User: How does an antibody grip a surface that mixes greasy and aromatic side chains with charges and bare glycine backbone? The target is large ribosomal subunit protein bL27 from Candidatus Roizmanbacteria.

Target sequence: MAHTKSQKAAKGNKDSQSKRLGIKLYGGETARAGNVIVRQRGMTFKSGVGTYLSKDYTLHAEVDGEVQYITKRGRKYVTVSTPK

Starting Fv: VH: EVQLQESGPSLVKPSQTLSLTCSVTGDSVDNDMWSWIRKFPGNKLEYMGYIFPGGFLAYHPSLKSRISITRDTSKNQHYLQLSSVTTEDTATYYCANGPLHYWGEGTLVTVSA VL: DIVLTQSPATLSVTPGDSVSLSCRASQSIGSKLHWYQQKSHESPRLLIKYATTLMSGIPSRFSGSGSGTDFTLSINSVETEDFGMYFCQQLYDESFTFGGGTKLEIK

Predicted structure:
Amino acid sequence: MAHTKSQKAAKGNKDSQSKRLGIKLYGGETARAGNVIVRQRGMTFKSGVGTYLSKDYTLHAEVDGEVQYITKRGRKYVTVSTPK
Amino acid sequence: EVQLQESGPSLVKPSQTLSLTCSVTGDSVDNDMWSWIRKFPGNKLEYMGYIFPGGFLAYHPSLKSRISITRDTSKNQHYLQLSSVTTEDTATYYCANGPLHYWGEGTLVTVSA
Amino acid sequence: DIVLTQSPATLSVTPGDSVSLSCRASQSIGSKLHWYQQKSHESPRLLIKYATTLMSGIPSRFSGSGSGTDFTLSINSVETEDFGMYFCQQLYDESFTFGGGTKLEIK
Repeated sequence: MAHTKSQKAAKGNKDSQSKRLGIKLYGGETARAGNVIVRQRGMTFKSGVGTYLSKDYTLHAEVDGEVQYITKRGRKYVTVSTPK
Repeated sequence: EVQLQESGPSLVKPSQTLSLTCSVTGDSVDNDMWSWIRKFPGNKLEYMGYIFPGGFLAYHPSLKSRISITRDTSKNQHYLQLSSVTTEDTATYYCANGPLHYWGEGTLVTVSA
Repeated sequence: DIVLTQSPATLSVTPGDSVSLSCRASQSIGSKLHWYQQKSHESPRLLIKYATTLMSGIPSRFSGSGSGTDFTLSINSVETEDFGMYFCQQLYDESFTFGGGTKLEIK
């Protein structure tokens, strides 16, 4: 965060977000165990099979496989599994 | 099998808003990324943007001031609106699912006075 | 924006020839590159996802290789149904830029 001097007259970003929020791996993309799939501030996406949440709600692949975004009973999940 | 079909006007006047509908069967528009792509005369493809569950959106930077992608889950459709069109917006418009595995047939939109 | 440069612009071959199509990225994109085929009057068809993964239903004569900035689509023994346009696409950033295309045509 101390290295925000790259901008010309602009104020440095106070947000120290070196990890921008959002989708990092899309549906159909291959993940390796440990990969970040979604960075979020809450549980917009819940952990499904083959994924886990970290303390900051980031979703990670638990196993190698293909990422899927699914909805069950109105709740959104991310899964990682062997491609069909 | 996912199937997509574009619909909307084939002729739009300059300065008007282009509005297109993508009708989807075989999957829910609330399950994944749903995209719009266009192909200009001369075989140039441009990715326009997507809508994704959870309020995530992305638009091509050159279109950001004029584009809107929305969805209606009850009709299983997603929509493209492109405002202030010019003749340079004449193209074949495609909708596609998230990994761009399934594409619609495309619809030619001509912008002409 | 990430620029994808495809070469050659046109490739004229006889059925049975083996060919390679090039796609170069203006910066490293890892393996986040798709290859598409588009025949006349058809929608694009995804051939190869993420540089090397052949899509289900695509003939095994197609293969993809490369990472970083230099990517190749190979067709081993071109068949008559293979003629058409070929596009690469980066999926590294959200602009999802396409290359300008290579036309594969009969000699």

Reply: It has to cover nonpolar groups while giving buried polar ones a partner. Every structure and outcome here comes from computation, not measurement. Numbering runs sequentially along each chain, and residues without a VH or VL label are the target's. Each design is compared with the template, the best one so far.

User: What is the impact of F to P at VH position 52?

Reply: Predicted binding strength decreases. VH F52, in CDR-H2, rests against I23, F45 and Y69, and with proline no reliable pose emerges. Proline probably cannot cover that hydrophobic patch and may also distort the loop. The template stays.

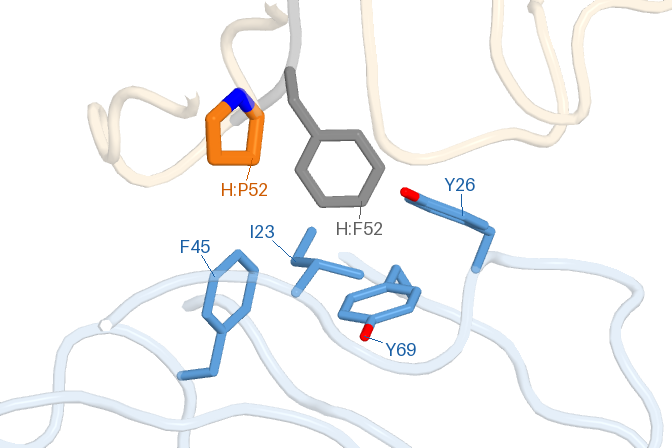
F to P at VH position 52 near I23, Y26, F45 and Y69, with the old side chain gray, the new one orange and the target blue. In every panel, a dashed line is a polar contact in that particular model; the text follows the consensus of the predictions, so the two can differ.

User: Are N to L at VH position 31 and Y to N at VH position 50 good or bad news?

Reply: Bad news: predicted binding suffers, so neither is kept. VH N31, in CDR-H1, hydrogen-bonds to T71, and VH Y50, in CDR-H2, to Y26. Leucine's side chain cannot hydrogen-bond and asparagine has less reach than tyrosine, but the new pose is uncertain and either could be responsible.

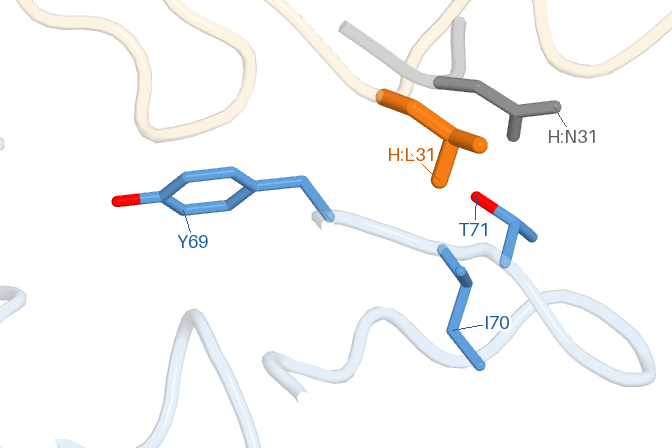
N to L at VH position 31, with Y69, I70 and T71.

User: Which way does affinity move with F to S at VH position 56 and F to G at VL position 96?

Reply: Downward, by prediction, and both are dropped. VH F56 in CDR-H2 lies against G22, I23 and F45, and VL F96 in CDR-L3 against Y26. Removing both rings plausibly costs too much nonpolar contact, and the model finds no convincing pose.

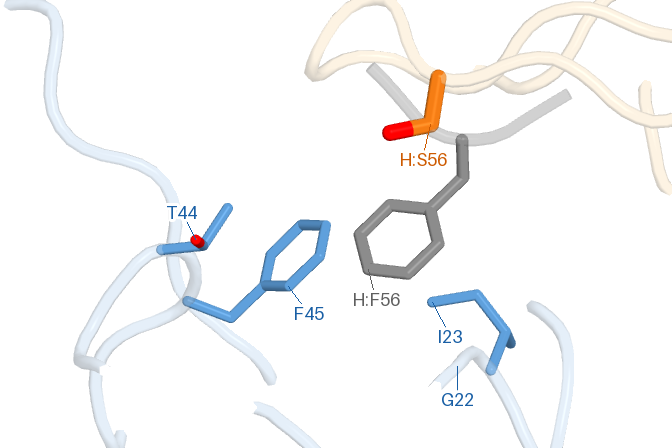
F to S at VH position 56, overlaid on the earlier pose, with G22, I23, T44 and F45.

User: What would you anticipate from G to E at VH position 55 and L to F at VL position 33?

Reply: A predicted improvement, making this the template. Neither position, in CDR-H2 and CDR-L1 respectively, touches the target consistently before or after. The pose shifts and VH N31 settles against Y69 and I70, so the benefit may be indirect.

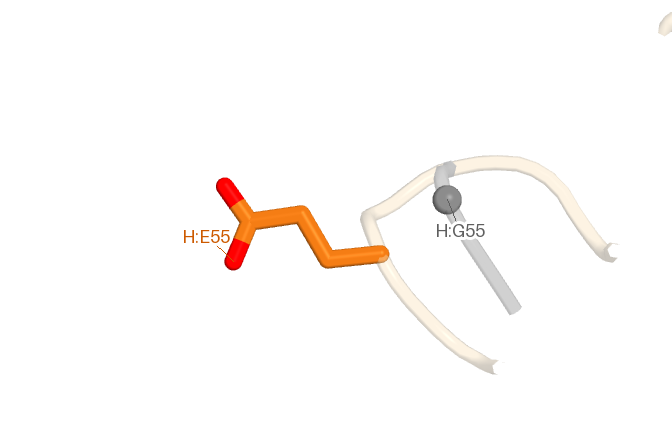
G to E at VH position 55, with no target residue close enough to draw.

User: What do D to R at VH position 30 and Y to T at VH position 50 do?

Reply: Computed binding strength falls sharply, and the template stands. In it, VH D30 of CDR-H1 only grazes K76, as VH Y50 does Y26, while the new design has no dependable pose. Arginine might repel K76 and threonine removes a ring, but such light contacts hardly explain so large a drop.

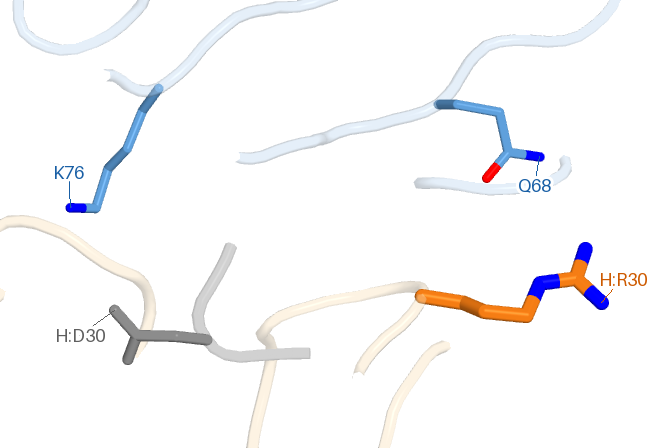
D to R at VH position 30, overlaid on the earlier pose, with Q68 and K76.

User: Good or bad news: K to S at VL position 49 and Y to H at VL position 50?

Reply: Very bad news for predicted binding, so both are discarded. The framework residue VL K49 forms a salt bridge with E66, and VL Y50 in CDR-L2 lies over G28 and E29. No pose can be trusted afterward; the lost charge, the smaller ring or both may be the cause.

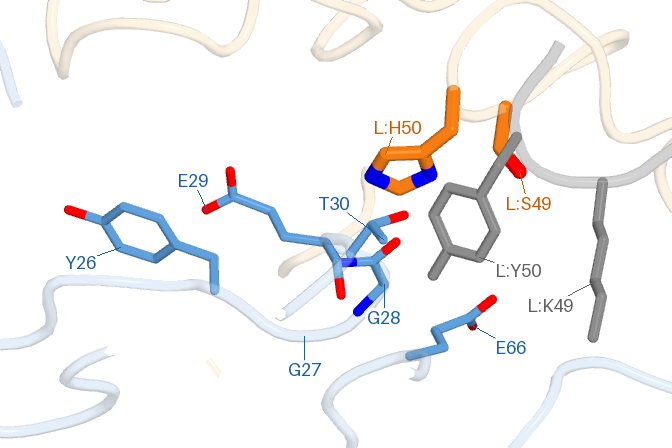
Y to H at VL position 50 and K to S at VL position 49, with Y26 through T30 and E66.

User: Where does affinity go with Y to I at VL position 50 and E to M at VL position 94?

Reply: Steeply downward in the prediction, leaving the template unchanged. Isoleucine replaces the flat ring over G28 and E29 with a branched chain, while methionine cannot make the salt bridge that VL E94, in CDR-L3, has with R20. The pose is unresolved, and the two effects cannot be separated.

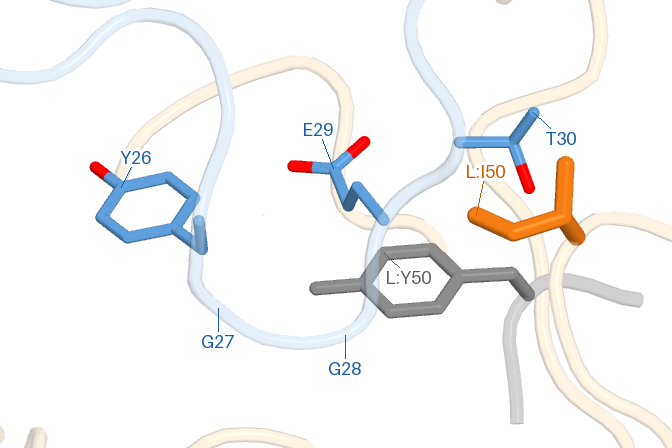
Y to I at VL position 50, with Y26 through T30.

User: If you tried P to F at VH position 53, what would you expect?

Reply: An improvement in modelled binding, and it becomes the template. In CDR-H2, proline touches F45 and K76. Phenylalanine keeps both, adds Y69 and makes a backbone hydrogen bond to K76, so the larger ring seems to fill this aromatic patch better. As the pose shifts, VH F52 reaches Y26 and VH E55 meets T44, while VH N31 leaves Y69 and I70.

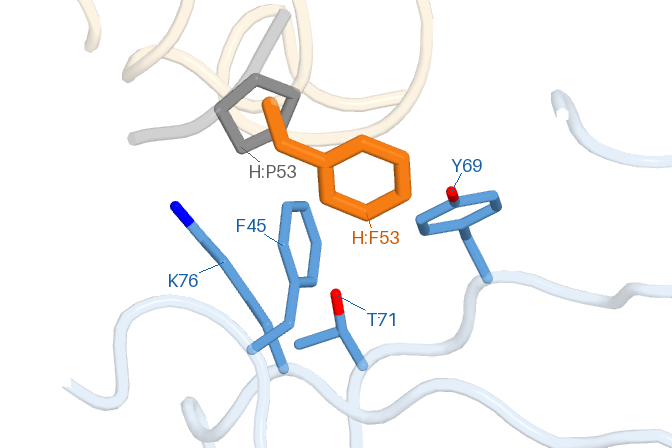
P to F at VH position 53, with F45, Y69, T71 and K76.

User: Identify the impact of Y to R at VH position 50.

Reply: Predicted binding weakens, so tyrosine stays. Tyrosine now both hydrogen-bonds to Y26 and packs against it, whereas arginine keeps only the bond. VL K32 also loses its packing with E29. A hydrogen bond alone appears insufficient here.

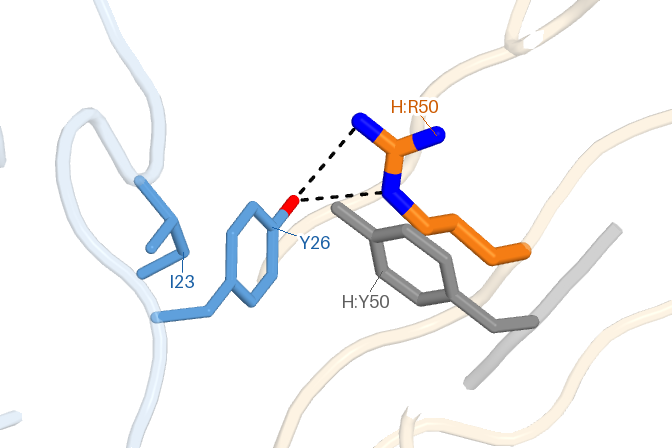
Y to R at VH position 50, with I23 and Y26.

User: Is F to H at VL position 96 good or bad news?

Reply: Neutral news: predicted binding is about the same, and the template stays. Histidine only brushes Y26, where phenylalanine sits firmly, and VH F52 loses Y26 too. New contacts may compensate, as VH F56 reaches V38 and VL Y50 hydrogen-bonds to the G27 backbone.

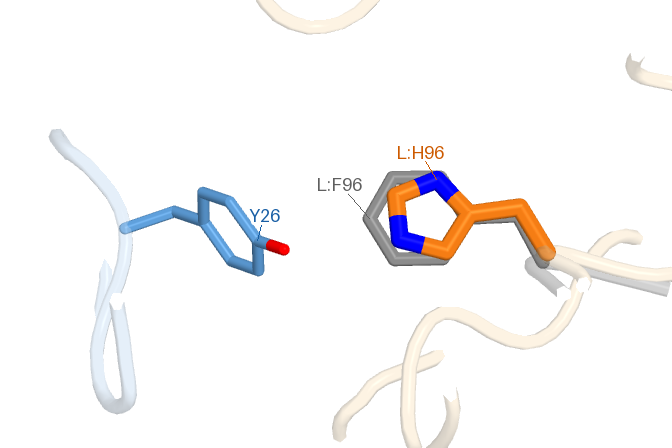
F to H at VL position 96, with Y26.

User: Which direction does affinity take with P to V at VH position 99 and Y to K at VL position 92?

Reply: Upward, as computed, and both carry forward. In CDR-H3, proline skims G27, while valine skims Y26 as well. VL position 92, in CDR-L3, has no lasting contact either way. VL Y50 gains a hydrogen bond to the G27 backbone, which may help, though neither mutation can be credited alone.

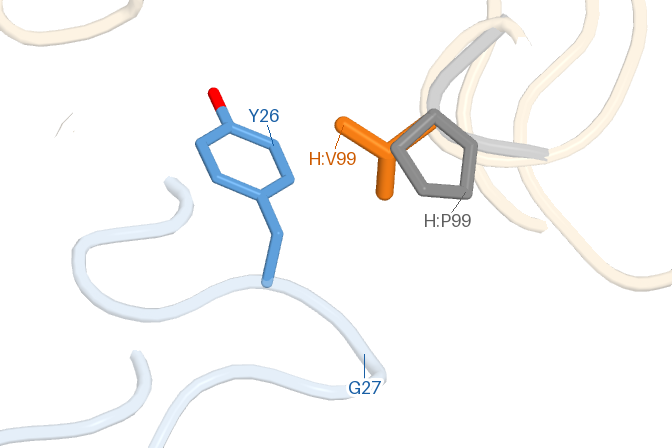
P to V at VH position 99, with the old binder overlaid on the new pose, beside Y26 and G27.

User: What would you anticipate from L to F at VH position 100 and H to A at VH position 101?

Reply: Stronger predicted binding, so this becomes the template. Neither CDR-H3 position holds a contact with the target before or after. However, VH V99 now packs against Y26, and VH K64 no longer sits near the like-charged R20. The pair may act by reseating the loop.

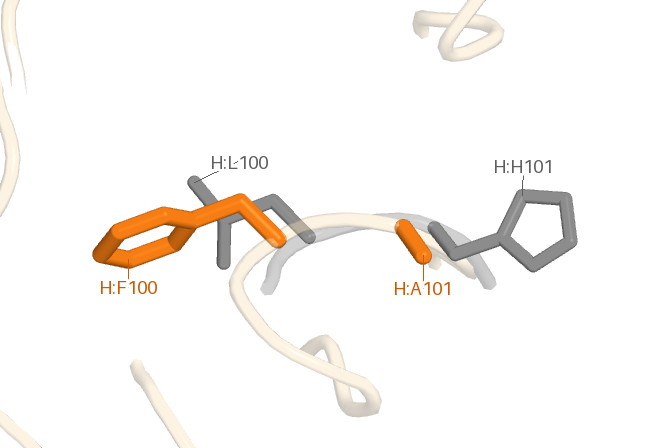
L to F at VH position 100 and H to A at VH position 101, with no target residue close enough to draw.

User: What is the impact of Y to F at VH position 50 and Y to W at VL position 50?

Reply: Modelled binding strength decreases, and both tyrosines stay. VH F50, lacking the hydroxyl, loses the hydrogen bond to Y26 and most of the packing. VL W50 touches Y26 and E29 but gives up G28 and the bond to G27. Aromaticity alone seems inadequate in at least one of these places.

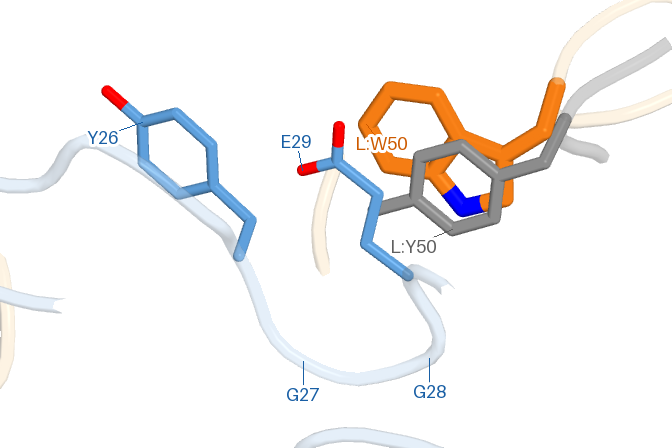
Y to W at VL position 50, with Y26 through E29.

User: Are V to L at VH position 99 and Y to H at VL position 50 good or bad news?

Reply: Bad news: predicted binding drops heavily, and neither is kept. Leucine lies against Y26 as valine does, but histidine retains only E29, losing G28 and the bond to G27. The pose shifts, and packing of VH F56 with V38 and of VL K32 with E29 disappears. The contacts point toward histidine, though leucine may contribute.

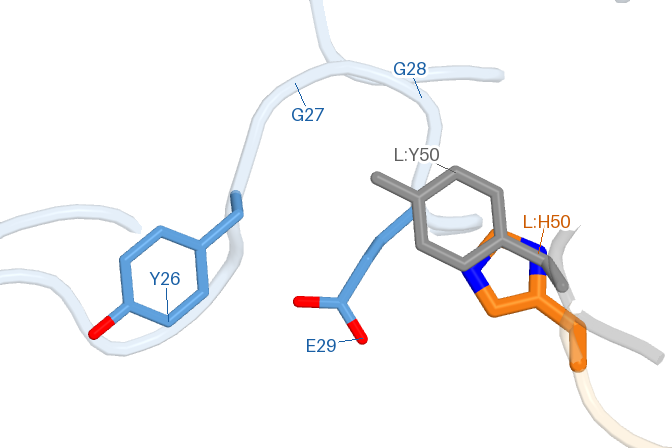
Y to H at VL position 50, with Y26 through E29.

User: Which way does affinity move with Y to T at VL position 50?

Reply: Far downward, by prediction, so the template holds. Threonine keeps none of tyrosine's steady contacts with G27, G28 and E29. Packing of VH V99 with Y26 and of VL K32 with E29 goes too. Its hydroxyl presumably falls short, and it has no ring to lay over the exposed backbone.

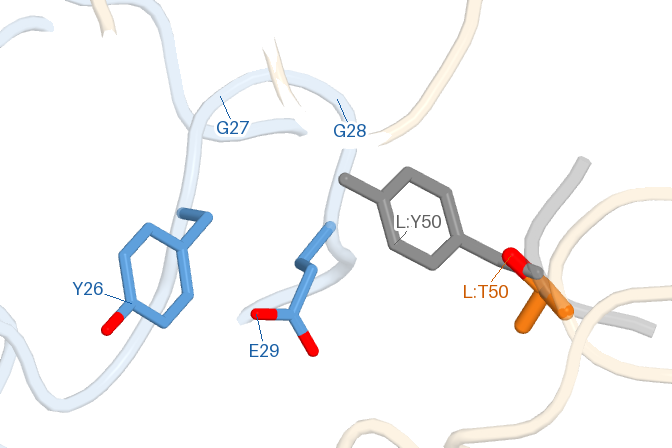
Y to T at VL position 50, with Y26 through E29.

User: Which design comes out best overall?

Reply: The one carrying VH F53, E55, V99, F100 and A101 with VL F33 and K92. Its predicted binding is far better than the starting design's, though the modelled interface is only moderately certain.

Best design: VH: EVQLQESGPSLVKPSQTLSLTCSVTGDSVDNDMWSWIRKFPGNKLEYMGYIFFGEFLAYHPSLKSRISITRDTSKNQHYLQLSSVTTEDTATYYCANGVFAYWGEGTLVTVSA VL: DIVLTQSPATLSVTPGDSVSLSCRASQSIGSKFHWYQQKSHESPRLLIKYATTLMSGIPSRFSGSGSGTDFTLSINSVETEDFGMYFCQQLKDESFTFGGGTKLEIK

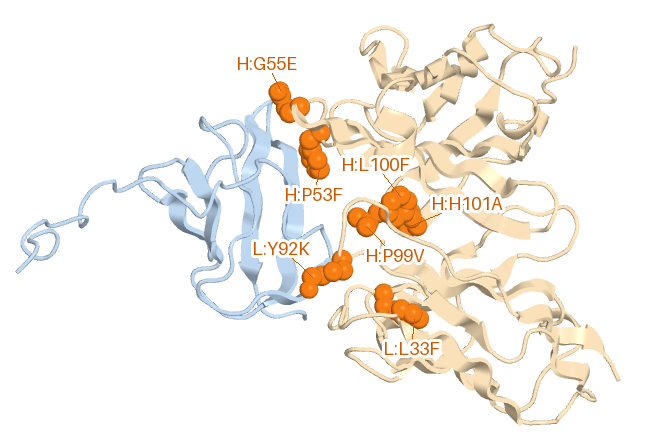
The whole final complex, with the target pale blue, the binder pale orange and side chains that differ from the start as orange spheres.

User: So what does this target want from a binder?

Reply: The predictions favor aromatic rings at VH positions 52, 53 and 56, covering the patch around I23, F45 and Y69. They also favor tyrosine at position 50 of both chains, where it both packs and hydrogen-bonds: to Y26 from VH, and along G27 to E29 from VL. VH M33, VH V99 and VL F96 add nonpolar contact around Y26, with histidine tolerated at VL position 96.

The best model also pairs VH E55 with K76, VL K32 with E29 and VH N31 with T71, although their separate contributions are unknown. The predictions argue against proline at VH position 52, stripping out interface rings, and replacing either position 50 tyrosine, even with a residue that keeps part of its chemistry.